# Side-chain swaps in a nanobody against a Campylobacter DUF1273 protein

The target was a DUF1273 domain-containing protein from Campylobacter.

Target sequence: MVIALTGHVKVKKALNKTTHPNIETNEEAFEVLEKLIIETINNNFHDNENLVFVSGMAKGADEIFALIAMKMKKKLILCIPNKISWHKSRGADRYDEILNYENVEIKEIKKDYNGGNFYYGYFARNQAMVDLIDDDGALLAFHRYDSGGVVDTIRRAKKANKKIIEF

Starting nanobody (VHH), numbered sequentially along the chain: QVQLVESGGGLVQAGGSLRLSCAASGFIFSLYKAHWYRQAPGKEREWVAAISLLGIFIHYADSVKGRFTISRDNAKNTVYLQMNSLKPEDTAVYYCNVPDVLVPPGEDEYWGQGTQVTVSA

Predicted structure:
């Protein structure tokens, strides 16, 4: 079962605007998101022996999802926009720790580099994540407001008839 | 019935090490944060460390940072406190606690008997 995640970079903002208005620190927000993701997995995937996690390595929700996979000792696939050297300063804070996880598969997603427009790398990364979701898997969407990355990934998953679990 | 059972305490000389264990039962341990507290004679109970559901986020009181390590094993429903470089000031009864577990009306959070740690000079 291959599960991918799309979600917000600004986790505290997303939670404060919706379900948790009294969160004061980013650390508290990340602990709440850890719980929400685990509950979503447990409620939707009762037999989770063969879970494979797909993360896009952005800050916030993508990073927490990758760290959950590591702690659950599951296979983790990283879809990295363009290349590691470009994305590492733009992505997850614990980037090197996640890269060094023993059960990781790294996919650098390059598409139509034309005139230095690296933003095509983000869209190609989102499509690659969706393509990896199998029939028993889903896109887990931490979707609390409309943002470009979250909406783009959801739209791609709908077009590909993938299961989507918003939480 | 919710139970928290601490073990691994004892008498140790300053500079020594101990590993405390806390076995949890009667609830789904992996859905809750776990904490260690301690209480010295004649003092209020003080917070020592916390660990999130999967151990991604870990926090320590300033008095124990760098000397103590909290960890958990959700398959065994157990939380641990590795205590190194022990000082006489660490002498206390140590308790684990899971603050979000439902308690009966009129009761505080569940507390075990704790485990005594005594650090001699």
């Amino acid at each position: 079962m291959v599960i991918a995640l799309t979600g917000h970079v600004k986790v505290k903002k997303a939670l404060n605007k919706t379900t948790h208005p009294n969160i004061e620190t980013n650390e508290e927000a990340f602990e709440v998101l850890e719980k929400l993701i685990i509950e979503t997995i447990n409620n939707n995937f009762h037999d989770n022996e063969n879970l494979v996690f797909v993360s896009g390595m952005a800050k916030g929700a993508d990073e927490i999802f990758a760290l959950i996979a590591m702690k659950m000792k599951k296979k983790l696939i990283l879809c990295i926009p363009n290349k590691i050297s470009w994305h590492k300063s733009r992505g997850a804070d614990r980037y090197d720790e996640i890269l060094n996880y023993e059960n990781v598969e790294i996919k650098e997603i390059k598409k139509d580099y034309n005139g230095g427009n690296f933003y095509y790398g983000y869209f190609a990364r989102n499509q690659a994540m969706v393509d990896l979701i199998d029939d028993d898997g889903a896109l887990l969407a931490f979707h609390r407001y409309d943002s470009g990355g979250v909406v783009d990934t959801i739209r791609r998953a709908k077009k590909a008839n993938k299961k989507i679990i918003e939480f | 019935q919710v139970q928290l059972v601490e073990s691994g305490g004892g008498l140790v000389q300053a500079g020594g090490s101990l590993r405390l264990s806390c076995a949890a039962s009667g609830f789904i341990f992996s859905l809750y944060k776990a904490h260690w507290y301690r209480q010295a004679p004649g003092k209020e109970r003080e917070w020592v460390a916390a660990i999130s559901l999967l151990g991604i986020f870990i926090h320590y009181a300033d008095s124990v940072k760098g000397r103590f390590t909290i960890s958990r094993d959700n398959a065994k429903n157990t939380v641990y406190l590795q205590m190194n470089s022990l000082k006489p000031e660490d002498t206390a009864v140590y308790y684990c606690n899971v603050p979000d577990v439902l308690v009966p009306p009129g009761e505080d959070e569940y507390w075990g008997q704790g485990t005594q740690v005594t650090v001699s000079a």

All structures and effects described here were computed, and none came from a measurement.

## CDR2 and the target helices

The first candidate carried Ile56Val in the nanobody's CDR2 loop, where Ile56 had rested against target residues Glu34, Leu67, Ile68 and Lys71. Computed binding went down relative to the starting design, which remained the current lead. The variant could not be placed reliably on the target, so its contacts were unknown. Valine keeps the branching of isoleucine but is one carbon smaller, and it may have fallen short of the nonpolar surface around target Leu67 and Ile68.

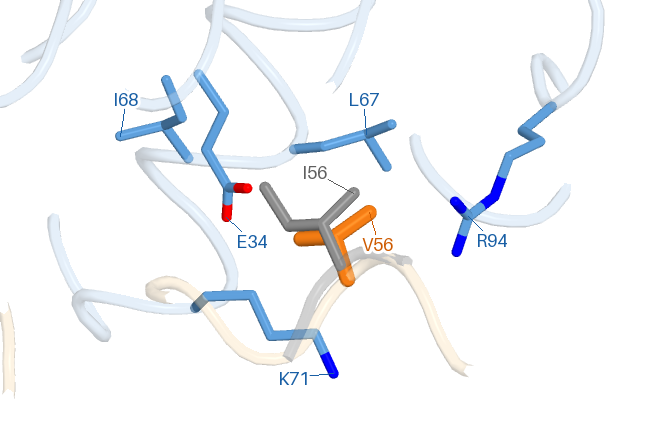
Ile56Val laid onto the earlier design's pose, with the old side chain in gray, the new one in orange and target Glu34, Leu67, Ile68, Lys71 and Arg94 in blue. Only one of the repeated predictions is pictured each time, with dashes for its possible hydrogen bonds; only those that persist from model to model count as bonds in the text.

Leu53Arg + Leu54Pro changed adjacent CDR2 residues. Leu53 had touched target Lys35 and Ile38, while Leu54 had lain against Ile38, Ile68 and Lys71 and hydrogen-bonded through its backbone to Glu34. The pair was expected to reduce affinity greatly, and no dependable bound arrangement emerged. Arginine would bring a positive charge close to target Lys35, and proline restricts the backbone and has no amide hydrogen to donate. Either swap could have been responsible.

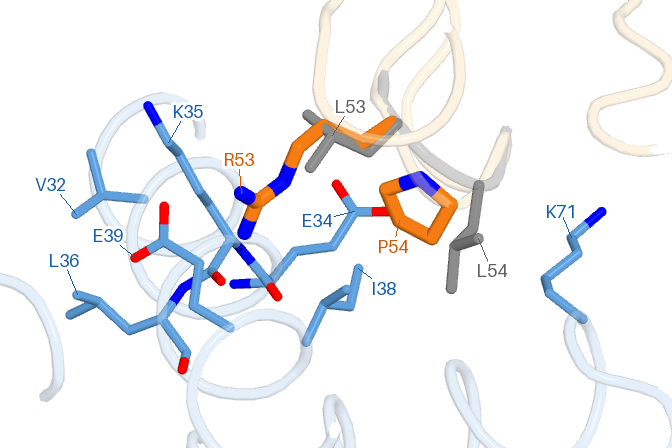
Leu53Arg + Leu54Pro superimposed on the earlier pose, near target Glu34, Lys35, Ile38, Glu39 and Lys71.

Phe57Leu replaced a CDR2 ring that had contacted target Phe30, Glu31, Glu34 and Ile64. Computed binding went down sharply. The nanobody's position became uncertain, but since leucine is also hydrophobic, the result suggested that this site depended on the size or flat shape of the ring.

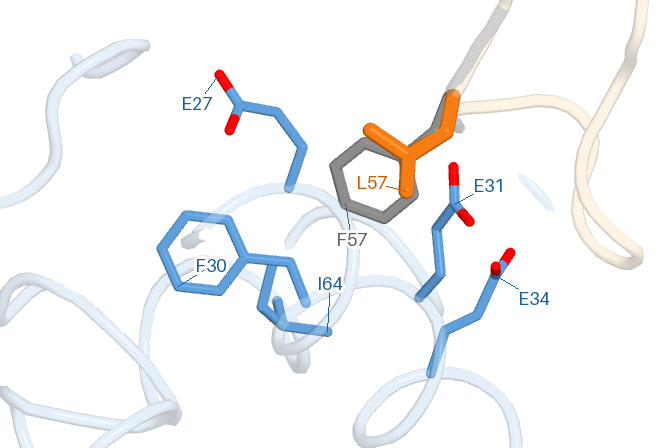
Phe57Leu overlaid on the earlier pose, with target Glu27, Phe30, Glu31, Glu34 and Ile64.

## The loops around target Glu31, Glu34 and Lys35

The next candidate combined Gly55Ser + Asp100Asn. Gly55 in CDR2 had only grazed target Glu34 and Lys71, and Asp100 in CDR3 had made no lasting contact. Computed binding went up by a large margin, and both swaps were carried forward in the current lead.

Ser55 stayed as peripheral as the glycine, whereas Asn100 formed a hydrogen bond to target Lys35. Nanobody Leu31 and Leu53 gained backbone hydrogen bonds to target Lys35 and Glu34, respectively, and nanobody Lys33 settled against Glu31. Meanwhile, nanobody Phe57 lost touch with target Ile64, and His59 lost its hydrogen bond to Glu31. Serine may have steadied CDR2, and removing a negative charge may have eased the approach to a glutamate-rich helix, but neither swap was tested alone.

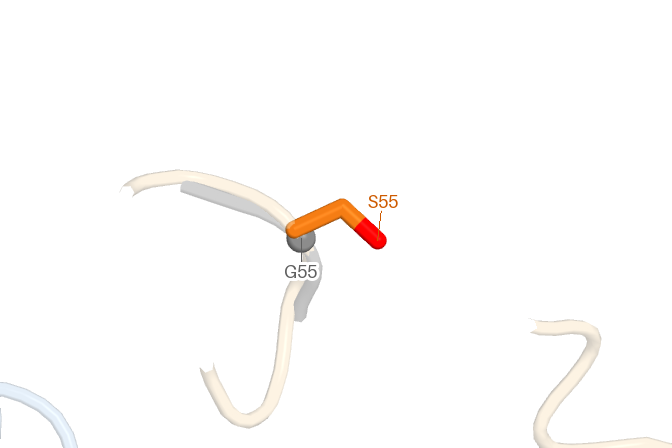
The Gly55Ser site, with no target residue near enough to be drawn.

Phe57Asn put a small polar amide in place of the ring, which now lay against target Phe30 and Glu31. This swap was expected to reduce affinity substantially. As with leucine, no trustworthy complex was obtained, consistent with a need for a broad nonpolar face beside target Phe30.

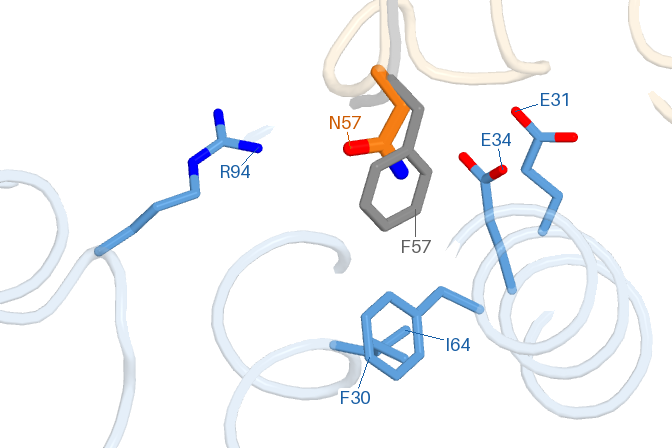
Phe57Asn laid onto the earlier pose, beside target Phe30, Glu31, Glu34, Ile64 and Arg94.

Leu53Tyr altered the CDR2 leucine that touched target Lys35 and Ile38 and whose backbone bonded to Glu34. Computed binding went far down, and the variant's placement was too uncertain to assign contacts. A long, rigid ring probably fitted poorly where the compact leucine had met the helix.

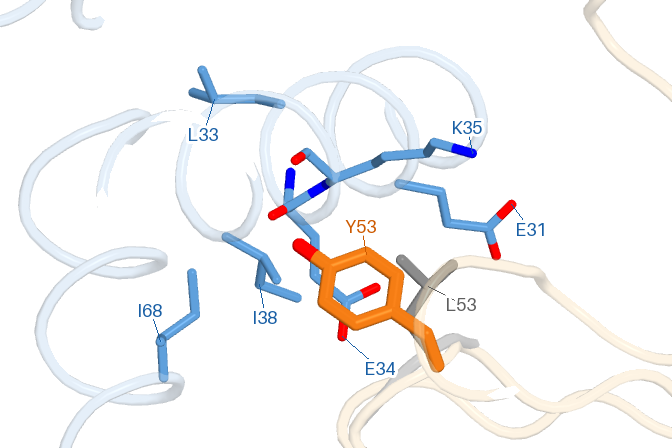
Leu53Tyr superimposed on the earlier pose, among target Glu31, Glu34, Lys35, Ile38 and Ile68.

Lys33Arg + Val101Ala involved CDR1 and CDR3. Lys33 had leaned on target Glu31 and formed a salt bridge with it, and Val101 had contacted target Val32 and Lys35. Together the swaps were expected to reduce affinity markedly.

Arg33 kept the salt bridge without the close packing, and Ala101 had no persistent partner. The hydrogen bonds from nanobody Leu31, Leu53 and Asn100 disappeared, although Leu54 reached target Met72 and His59 regained its bond to Glu31. Loss of valine's nonpolar bulk was a plausible cause, but the larger arginine could also have shifted the loops.

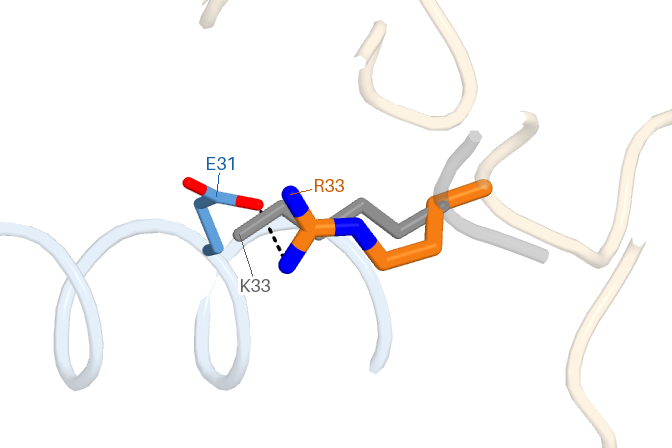
Lys33Arg next to target Glu31.

In Phe57Tyr + Asn100Ser, the residues replaced were the ring beside target Phe30 and Glu31 and the amide bonded to target Lys35. Computed binding went down steeply, with no reliable model of the complex. Tyrosine's hydroxyl may have lacked room or a partner, and serine may have been too short to reach Lys35. The two effects could not be separated.

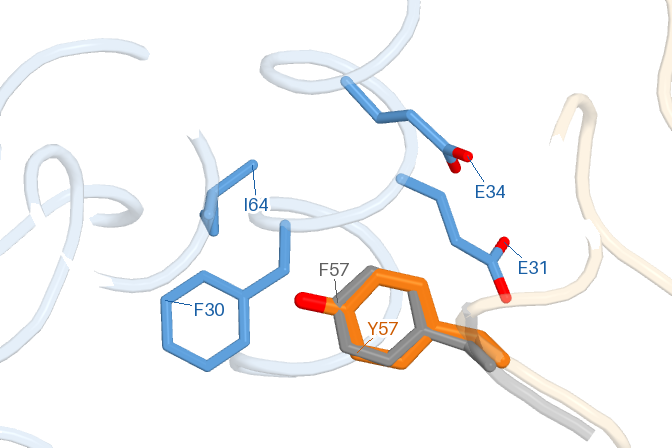
Phe57Tyr with target Phe30, Glu31, Glu34 and Ile64.

## Aliphatic side chains in CDR3 and CDR2

Leu102Asn changed a CDR3 residue that had nestled against target Val32, Lys35 and Leu36, with a backbone hydrogen bond to His20. The swap was expected to reduce affinity strongly. Asn102 held no stable contact, nanobody Leu53 and Asn100 lost their hydrogen bonds, and Lys33 lost its packing against target Glu31. New contacts from nanobody Phe57 to Glu34 and His59 to Glu31 did not compensate. Asparagine is close to leucine in size, so its polarity was the likely mismatch with this hydrophobic patch.

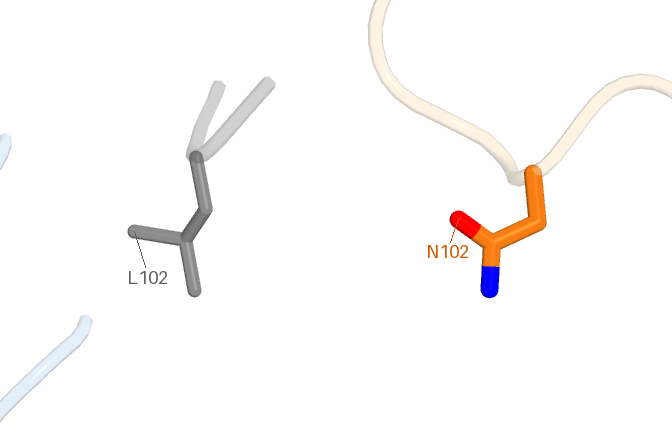
Leu102Asn with the old binder laid onto the new pose and no target residue close enough to draw.

Ile56Val was then tried in the current lead, where Ile56 touched target Glu34, Leu67, Ile68 and Lys71 and made a backbone hydrogen bond to Arg94. Computed binding went down, this time by a large amount, and the bound position was again unresolved. A loss in both backgrounds supported the inference that isoleucine's extra carbon helped fill this site.

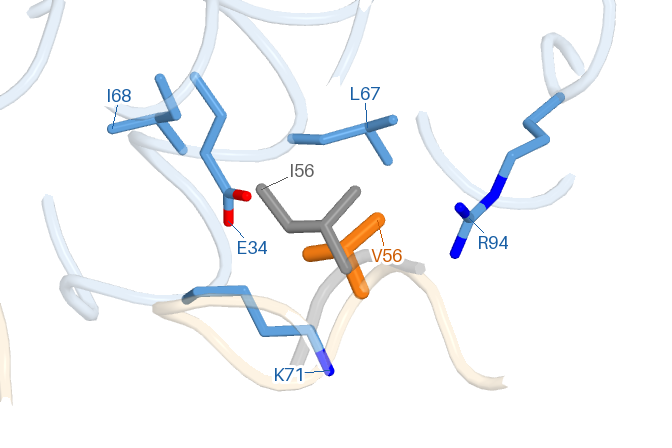
Ile56Val overlaid on the earlier pose, facing target Glu34, Leu67, Ile68, Lys71 and Arg94.

Leu102Phe placed an aromatic ring at the position that had contacted target His20, Val32, Lys35 and Leu36. Computed binding went down heavily. Phe102 found no consistent contact, neighboring Val101 came away from target Val32, and the hydrogen bonds of nanobody Leu53 and Asn100 were lost, although Phe57 gained contact with target Glu34 and Ile64. Taken with the asparagine result, this implied that the patch favored leucine's shape as well as its hydrophobicity.

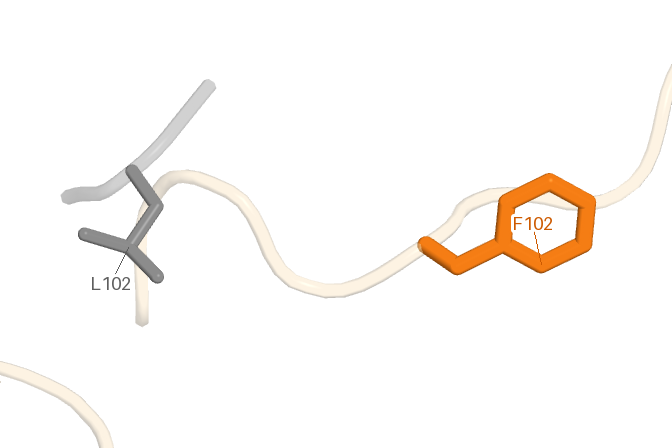
Leu102Phe with the old binder superimposed on the new pose and no target residue within drawing range.

## The rim and center of the interface

Pro99Arg changed a CDR3 residue that had no regular contact with the target. It was expected to enhance affinity, and it joined Gly55Ser + Asp100Asn in the current lead. Arg99 did not engage the target steadily either. Nanobody Asn100 lost its hydrogen bond to target Lys35, and Leu102 lost both its bond to His20 and its contact with Val32. The contacts therefore did not explain the gain. Altered loop flexibility or longer-range attraction to the target's glutamates were possible contributors.

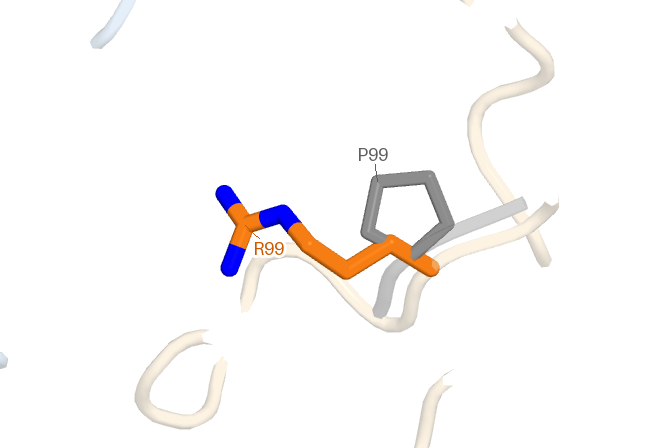
The Pro99Arg site, with no target residue close enough to appear.

Leu54Pro + Phe57Leu returned to CDR2. Leu54 had touched target Ile38, Ile68 and Lys71 and bonded through its backbone to Glu34, and Phe57 had rested on target Phe30, Glu31 and Glu34. The combination was expected to reduce affinity severely and gave no credible binding geometry. Phe57Leu had already been unfavorable alone, so proline's share was unclear, although it would probably disrupt the backbone bond.

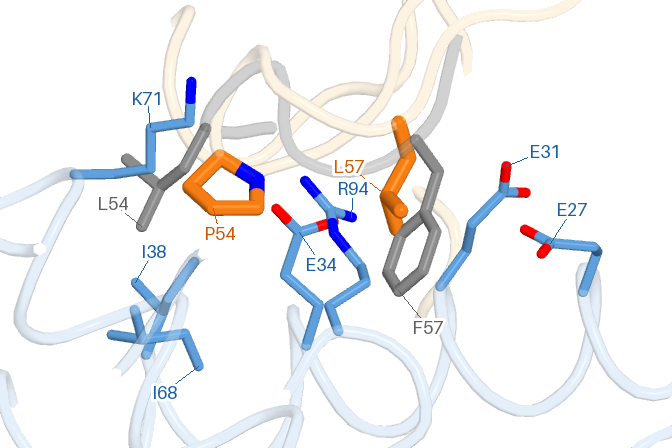
Leu54Pro + Phe57Leu laid onto the earlier pose, near target Glu31, Glu34, Ile38, Ile68 and Lys71.

Leu31Tyr enlarged a CDR1 residue whose contact had been a backbone hydrogen bond to target Lys35. Computed binding was essentially unchanged, and the swap was not carried forward. Tyr31 kept that bond, lay against target Ile38 and Glu39, and hydrogen-bonded to Asn42. The added contacts brought no evident benefit, perhaps because displacing water from polar groups offset them.

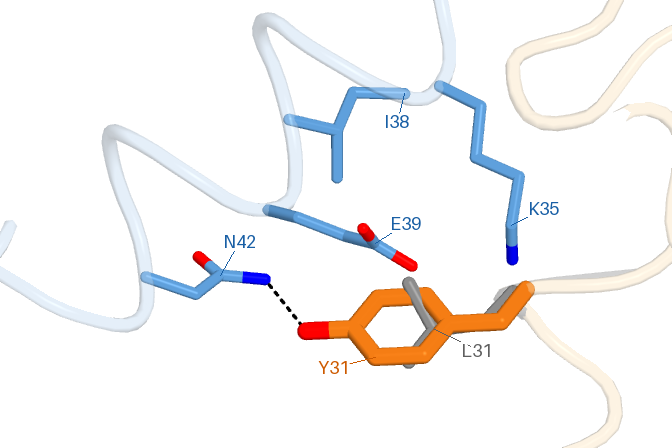
Leu31Tyr alongside target Lys35, Ile38, Glu39 and Asn42.

Leu53Met + Asn100Ser replaced the leucine that contacted target Lys35 and Ile38 and bonded to Glu34, along with an asparagine that now only brushed Lys35. Computed binding went down. Met53 retained the backbone bond and lay against Glu34 and Lys35 but no longer Ile38, while Ser100 remained marginal. Nanobody Phe57 and Val101 gained contacts with target Ile64 and Glu31, respectively. Losing the hydrophobic contact with Ile38 was a plausible cause, though an effect of serine could not be excluded.

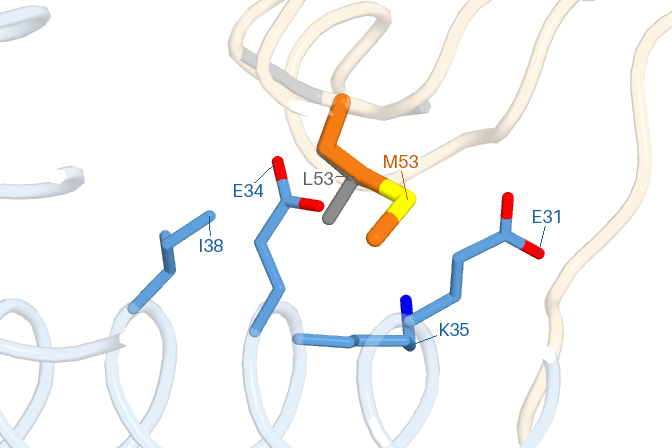
Leu53Met with target Glu31, Glu34, Lys35 and Ile38.

## The interface as a whole

The best design overall carried Gly55Ser + Pro99Arg + Asp100Asn. Its computed binding was far above that of the starting nanobody, and its interface was predicted with confidence.

Final sequence: QVQLVESGGGLVQAGGSLRLSCAASGFIFSLYKAHWYRQAPGKEREWVAAISLLSIFIHYADSVKGRFTISRDNAKNTVYLQMNSLKPEDTAVYYCNVRNVLVPPGEDEYWGQGTQVTVSA

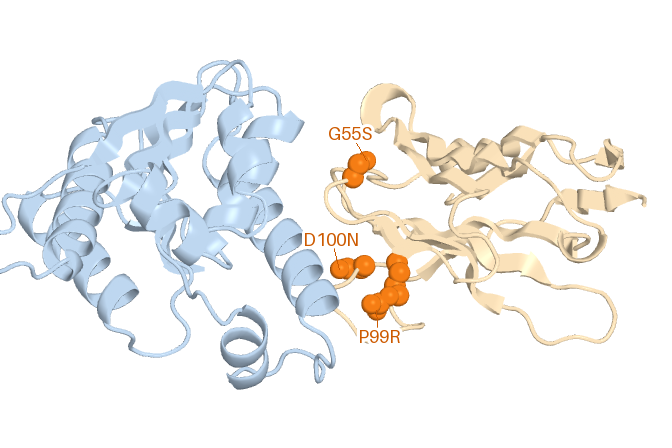
The whole final complex, with the target in pale blue, the nanobody in pale orange and the side chains from Gly55Ser + Pro99Arg + Asp100Asn as orange spheres.

The predictions favored closely fitted hydrophobic side chains against the target's helices. In CDR2, these were Leu53 against target Lys35 and Ile38, Leu54 and Ile56 around Ile68 and Lys71, and the ring of Phe57 beside Phe30. In CDR3, Val101 and Leu102 together covered target Val32, Lys35 and Leu36. Polar contacts completed the site: nanobody Lys33 formed a salt bridge with target Glu31, Ser52 and the backbones of Leu53 and Leu54 bonded to Glu34, and the backbone of Leu31 bonded to Lys35.

The predictions disfavored shortening nanobody Ile56, removing the ring of Phe57, making Leu53 or Leu102 aromatic, and making Leu102 polar. Proline at 54 and alanine at 101 were also suspect, though seen only in paired swaps, and extra contacts at 31 brought no gain. Overall, the models favored keeping the hydrophobic contacts intact and varying nearby loop positions that had little direct contact, with serine at 55 and asparagine at 100 as a pair, and arginine at 99.